The target is methyl-accepting chemotaxis protein 2 from Gammaproteobacteria.

Target sequence: MALNAAIEAARAGDAGRGFSVVADEVRSLAANTQQSTERIQKTINTLQKVAREAVEDMRKSTQQAQAGVVDARENGESFEHVGAAIGTIADMNVQISSATEEQTAVANEINENVTMVARSVSEVVSGAEQSAMASQQLAELAQQLQSEAEKFKV

Starting binder sequence: NKIKKLIKEIQKLEAKRSKYFSDLEKAIKKGGIKGLIKIIKDQKKILAVTKQIIKKMRKLSKELKKLS

Computed backbone of the complex, before any changes:
């Protein structure tokens, strides 16, 4: 009994240390996710600034081209291509932002699940400690009973 | 160990996404029409990898729930 309880207590301690490694890795993953989310948001802000500058550059180019009819037509076609590209970039920004928010929500869910597993592991460790104490008490009682039995052998 | 395998796969995808972000940042600095086309291409890669990361993270969440 005492040996079995000691083995289970050692395994409970090893399980707690093993889970701690996994929990640290999950925490690191959540931190990396948050860092990636911040980088995405910063990049989106930069893209919006670049898009506004591209529109202003096209406006200035149009003003210069309005001195010549042929040049104004070529600039109009270039504006349509750039405008379409900017529209596509803006649509992609919305989709990336939405996906990033979803990733953050899942990361939070994962953190909650790790906390629940940590609680379960703590309960197992506590139970193993209680079992070890009970086994030690039984071992001490058994030794006392054996000592009393020796008195009858003469 | 399924949980450690999922964590490793997610870490690899995060590294790939970080590379795509660096490519995107270079495309932003280049500018011009060719720069805009490259930005769109890099954005598509980032979105696709992000969706893959979310899928693997949901699997990880499910596996962790089995332990709780």
């Amino acid at each position: 009994m005492a040996l079995n309880a000691a083995i289970e207590a050692a395994r409970a301690g090893d399980a707690g240390r093993g889970f701690s490694v996994v929990a640290d890795e999950v925490r690191s993953l959540a931190a990396n996710t948050q860092q990636s989310t911040e980088r995405i948001q910063k990049t989106i802000n930069t893209l919006q600034k670049v898009a506004r500058e591209a529109v202003e550059d096209m406006r200035k180019s149009t003003q210069q081209a309005q001195a010549g009819v042929v040049d104004a037509r070529e600039n109009g076609e270039s504006f349509e291509h750039v405008g379409a590209a900017i529209g596509t970039i803006a649509d992609m920004n919305v989709q990336i932002s939405s996906a990033t928010e979803e990733q953050t929500a899942v990361a939070n869910e994962i953190n909650e699940n790790v906390t629940m597993v940590a609680r379960s592991v703590s309960e197992v460790v506590s139970g193993a400690e209680q079992s070890a104490m009970a086994s030690q008490q039984l071992a001490e009682l058994a030794q006392q009973l054996q000592s009393e039995a020796e008195k009858f052998k003469v | 160990n399924k949980i450690k395998k999922l964590i490793k796969e997610i870490q690899k995808l995060e590294a790939k996404r970080s590379k795509y972000f660096s490519d995107l940042e270079k495309a932003i600095k280049k500018g011009g029409i060719k720069g805009l086309i490259k930005i769109i291409k890099d954005q598509k890669k980032i979105l696709a990898v992000t969706k893959q990361i979310i899928k693997k993270m949901r699997k990880l969440s499910k596996e962790l729930k089995k332990l709780s």

All structures and outcomes here are computed predictions, with nothing measured in a lab.

## Candidate 1: position 64

The edit is L to W at position 64, and predicted affinity is far lower than for the starting design, our first reference. Late in the binder's second helix, L64 rests against target N113 and V114. With tryptophan, the binder cannot be placed confidently, perhaps because the ring is too large for this site. Leucine stays.

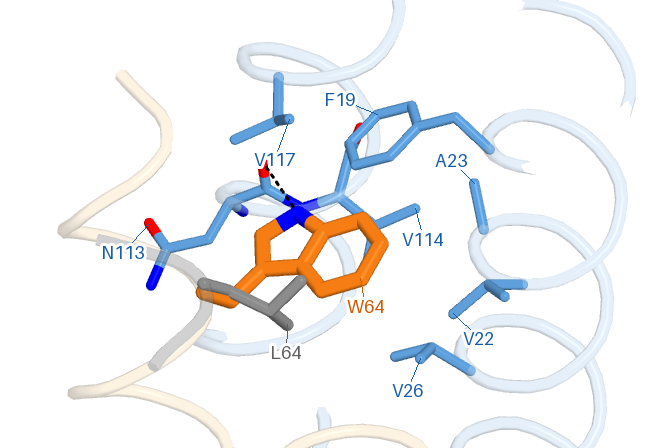
L to W at position 64 near target N113, V114 and V117, with the old side chain gray, the new one orange and target residues blue. Each close-up shows one of several predicted models, with close polar atoms joined by dashes; some don't hold up in repeat predictions, and the text doesn't count them.

## Candidate 2: position 47

With L to A at position 47, computed binding goes down sharply. This leucine, midway along the second helix, lies against target M92, Q95 and I96. The alanine version has no reliable modelled arrangement, suggesting that a methyl group cannot replace leucine's hydrophobic bulk. The edit is dropped.

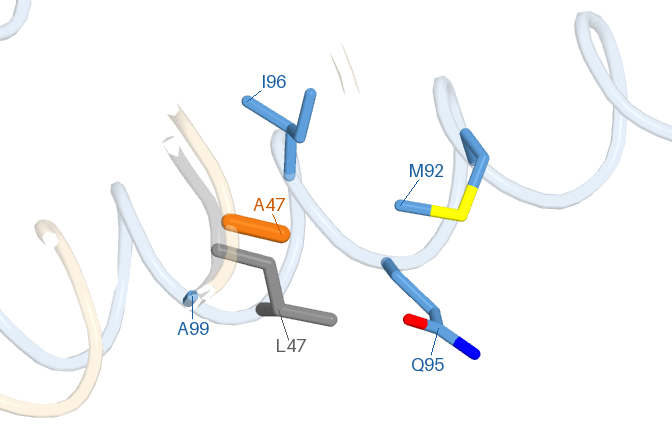
L to A at position 47, beside target M92, Q95 and I96.

## Candidate 3: position 65

Editing K to Q at position 65 leaves predicted affinity about the same. The lysine only grazes target N113, and glutamine grazes target E109 and N113. Charge seems to matter little at this peripheral site, and the reference keeps K65.

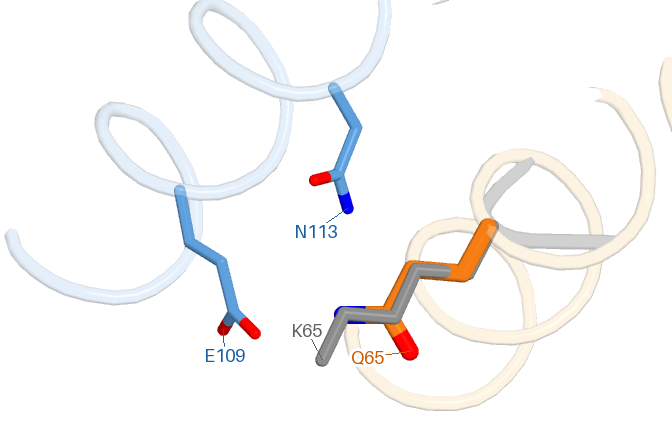
K to Q at position 65, with target E109 and N113.

## Candidate 4: position 7

The candidate with I to V at position 7 ranks level with the reference. Early in the first helix, isoleucine leans on target V26, whereas the shorter valine just brushes target E25 and V26. That packing apparently contributes little. The reference is unchanged.

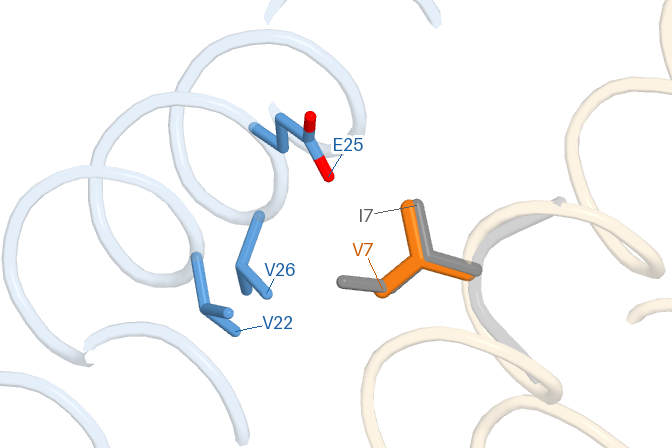
I to V at position 7, near target V22, E25 and V26.

## Candidate 5: position 46

Changing I to Y at position 46 is computed to be unfavorable. The second-helix isoleucine makes only glancing contact with target I96, and the tyrosine version cannot be positioned with confidence. Even a lightly used site may lack room for an aromatic ring. I46 remains.

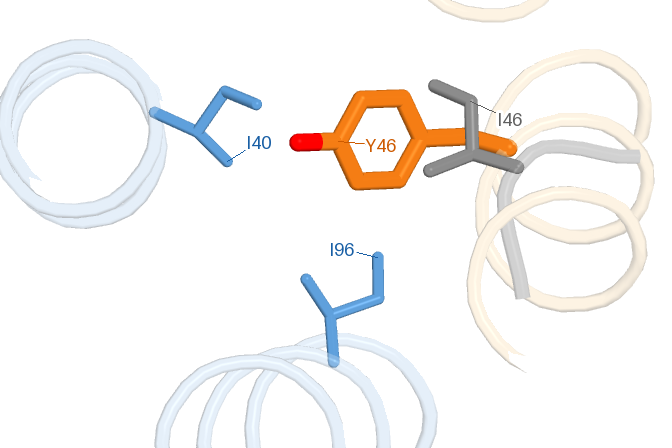
I to Y at position 46, with target I40 and I96.

## Candidate 6: positions 21 and 22

This candidate combines F to W at position 21 with S to D at position 22, and predicted affinity is higher. In the first helix, W21 keeps phenylalanine's contacts with target I40 and T43 but packs less against target R39. Serine hardly reaches that arginine, while the negatively charged D22 forms a salt bridge with it. The charge pairing is a plausible benefit, though neither edit is tested alone. Both enter the reference.

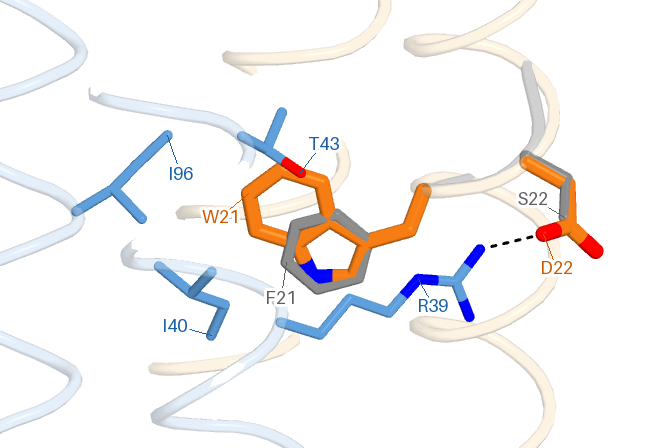
F to W at position 21 and S to D at position 22, near target R39, I40 and T43.

## Candidate 7: position 24

With L to I at position 24, computed binding goes up. This first-helix residue loosens its contact with target T43, while binder I33 gains one with target H81. The local contact does not explain the gain; isoleucine's different branching may adjust how the helices sit. This candidate becomes the reference.

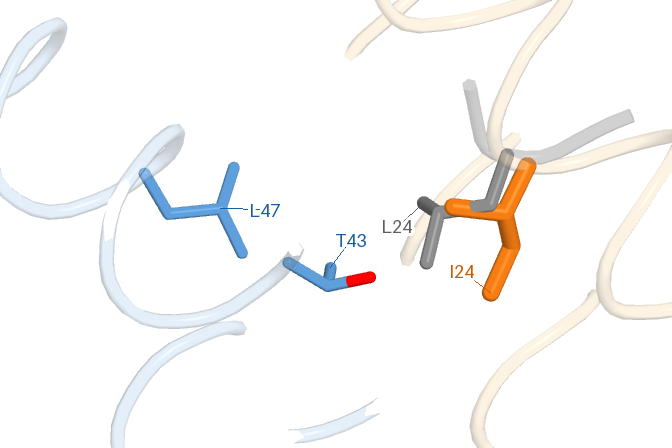
L to I at position 24, beside target T43 and L47.

## Candidate 8: positions 33 and 53

Pairing I to V at position 33 with I to F at position 53 ranks far worse. At the start of the second helix, I33 sits against target H81 and V82, but valine only skims V82. F53 keeps the contact with target Q103 and adds target T33. Elsewhere, binder E14 gains a hydrogen bond to target S36, and binder I46 loses its packing against target I96. Either edit could be responsible on this evidence, and neither is kept.

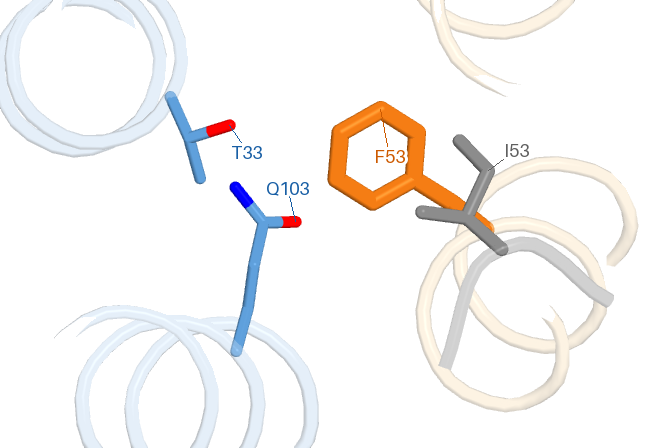
I to F at position 53, with target T33 and Q103.

## Candidate 9: position 21

The edit W to L at position 21 is computed to be favorable. In the current reference, tryptophan contacts target R39, I40 and T43, and leucine keeps these partners while giving up a backbone hydrogen bond with R39. Binder S18 gains such a bond, binder E14 hydrogen-bonds to target Q103, and binder K4 reaches target V22, although binder L36 leaves target V82. The smaller side chain may let the first helix settle better. L21 joins the reference.

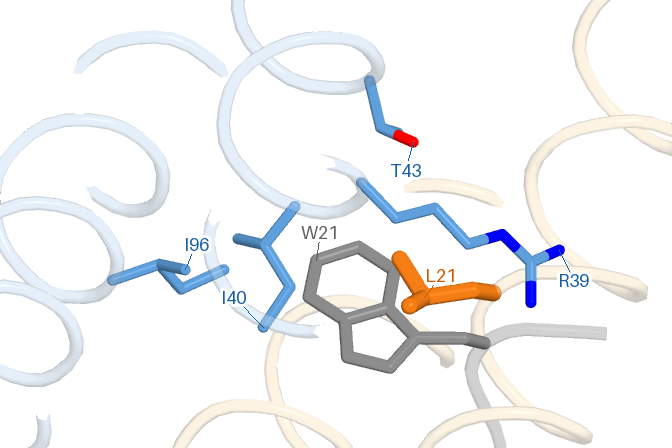
W to L at position 21, among target R39, I40 and T43.

## Candidate 10: positions 14 and 17

After E to P at position 14 and R to W at position 17, predicted affinity is much lower. In the reference, binder E14 hydrogen-bonds to target T33 and Q103, while binder R17 bonds to target S36 and Q103 and lies along target I40. No dependable complex emerges for the candidate. Proline tends to break helices and tryptophan cannot reproduce arginine's hydrogen bonding, so either could be at fault. Both are discarded.

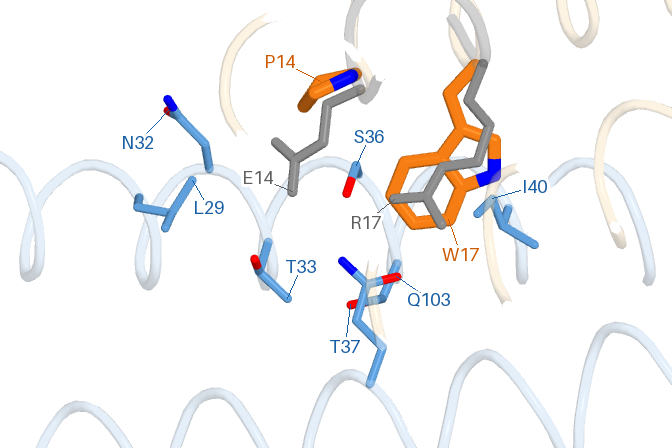
E to P at position 14 and R to W at position 17, laid onto the reference's pose near target T33, S36, I40 and Q103.

## Candidate 11: positions 21 and 43

Here L to E at position 21 accompanies Q to F at position 43, and computed binding goes down steeply. Binder L21 normally covers target R39, I40 and T43. Binder Q43 nestles among target L47, I89, M92 and I96, hydrogen-bonding to target N93 and the backbone of I89. The candidate's placement is uncertain. Burying a charge could be costly, as could losing glutamine's hydrogen bonds, but the effects cannot be separated. The reference stands.

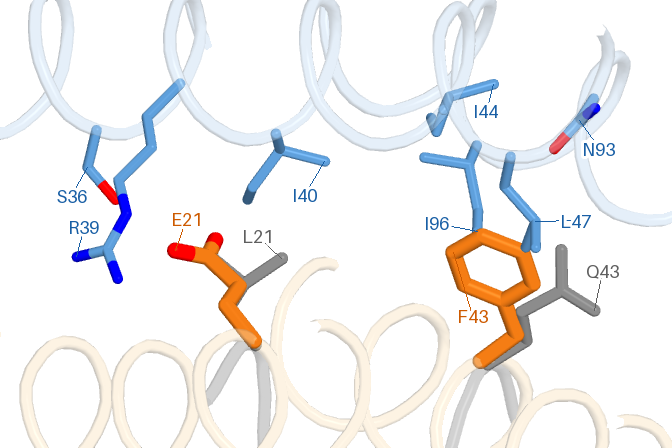
L to E at position 21 and Q to F at position 43, with target R39, I40, N93 and I96.

## Candidate 12: position 54

Changing I to A at position 54 is computed to be strongly unfavorable. This second-helix isoleucine fits against target A99, E102 and Q103; even polar residues offer carbon atoms to pack against. Alanine leaves the binding arrangement unresolved, probably because it fills too little of that space. I54 is retained.

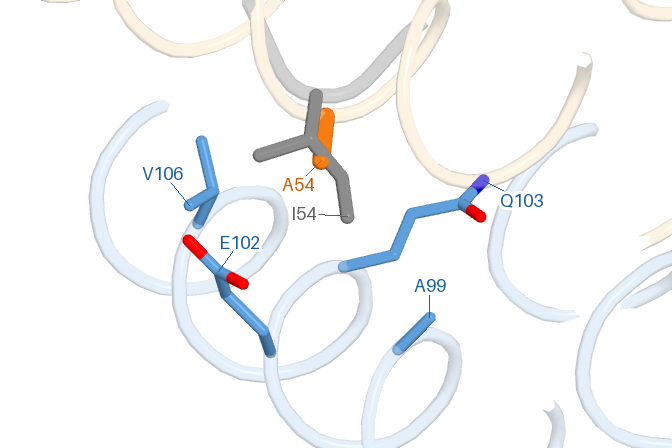
I to A at position 54, near target A99, E102 and Q103.

## Candidate 13: positions 4 and 17

With K to E at position 4 and R to Q at position 17, computed binding hardly moves. Binder K4 touches target V22, whereas E4 finds no lasting partner. Q17 preserves the contact with target I40 and the hydrogen bond to target Q103, but not the bond to target S36. Binder E14 and M57 also lose contacts with target Q103, as does binder S68 with target V117. These losses appear tolerable, but the edits are not adopted.

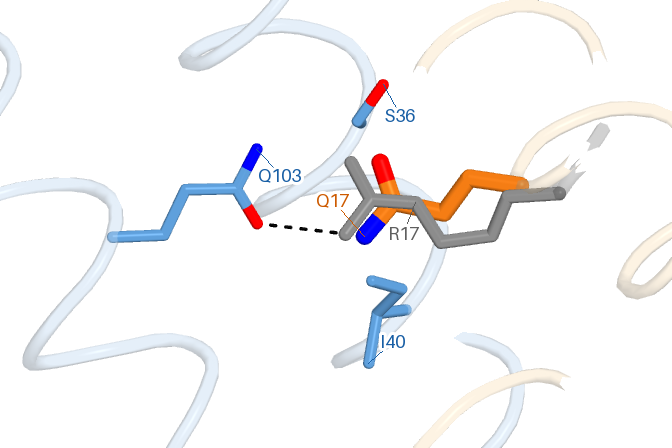
R to Q at position 17, beside target S36, I40 and Q103.

## Candidate 14: positions 21 and 40

The combination of L to F at position 21 and I to T at position 40 ranks worse. Position 21 still meets target R39, I40 and T43, and position 40 still meets target A85, T88 and I89. However, binder E14 loses its bond to target Q103, and binder R17 loses target S36 and I40. The larger ring may shift the first helix, or polar threonine may suit its mostly hydrophobic patch poorly. Neither edit is carried forward.

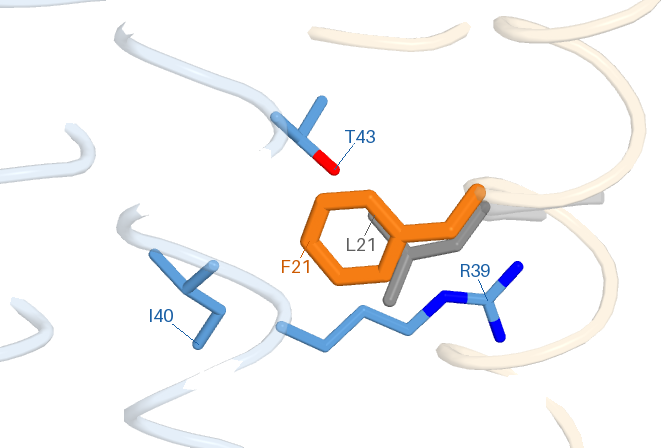
L to F at position 21, with target R39, I40 and T43.

## Candidate 15: position 33

On its own, I to V at position 33 leaves predicted affinity essentially unchanged. Packing against target H81 and V82 again dwindles to a light touch on V82. This points to F53, alone or in combination, as the likely problem in candidate 8, although the reference has since changed at position 21. I33 stays.

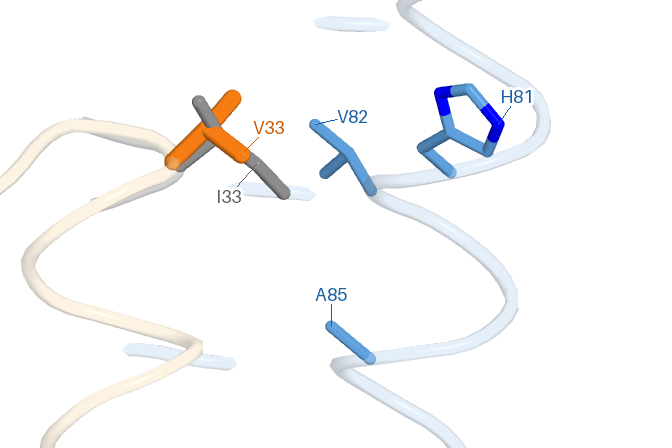
I to V at position 33, near target H81, V82 and A85.

## Candidate 16: position 58

The edit R to K at position 58 is computed to be about neutral. From the second helix, either side chain forms a salt bridge with target E102 and rests on target V106, though lysine packs less against E102. Either long, positive residue seems adequate, and the reference keeps R58.

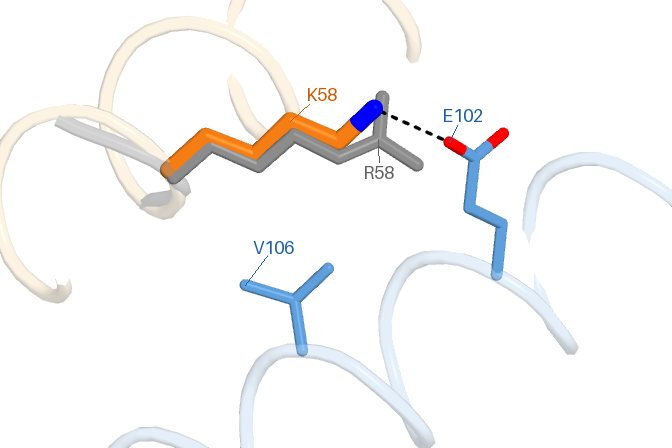
R to K at position 58, with target E102 and V106.

## The best design and what the target favors

Candidate 9 is the best overall, with a confidently modelled interface and far higher predicted affinity than the start. Its net edits are F to L at position 21, S to D at position 22 and L to I at position 24.

Final sequence: NKIKKLIKEIQKLEAKRSKYLDDIEKAIKKGGIKGLIKIIKDQKKILAVTKQIIKKMRKLSKELKKLS

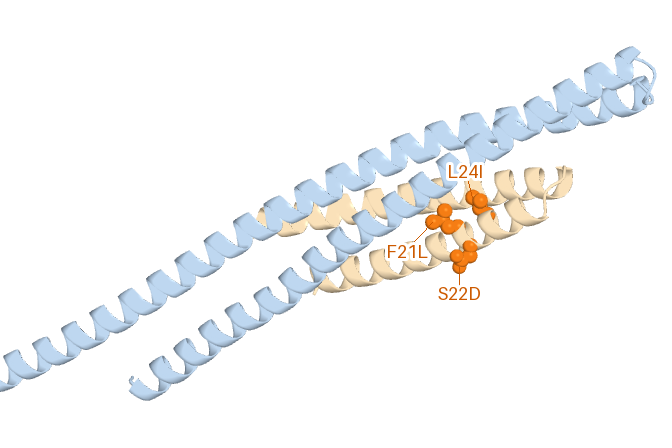
The whole final complex, with the target pale blue, the binder pale orange and side chains that differ from the start as orange spheres.

The predictions favor substantial aliphatic side chains along the binder's second helix: L47 against target M92, Q95 and I96, I54 against target A99, E102 and Q103, and L64 against target N113 and V114. They argue against alanine at 47 or 54, tryptophan at 64, tyrosine at 46 and probably phenylalanine at 53.

On the first helix, they favor leucine over tryptophan at 21 and isoleucine over leucine at 24. An acidic residue at 22 facing target R39 also looks suitable, as do hydrogen-bonding side chains at 14, 17 and 43 and a hydrophobic one at 40, though these inferences rest on paired edits. With the same caution, proline at 14, tryptophan at 17, glutamate at 21 and phenylalanine at 43 are best avoided. Binder positions 7, 33, 58 and 65 accept the modest edits tried with little change in predicted affinity.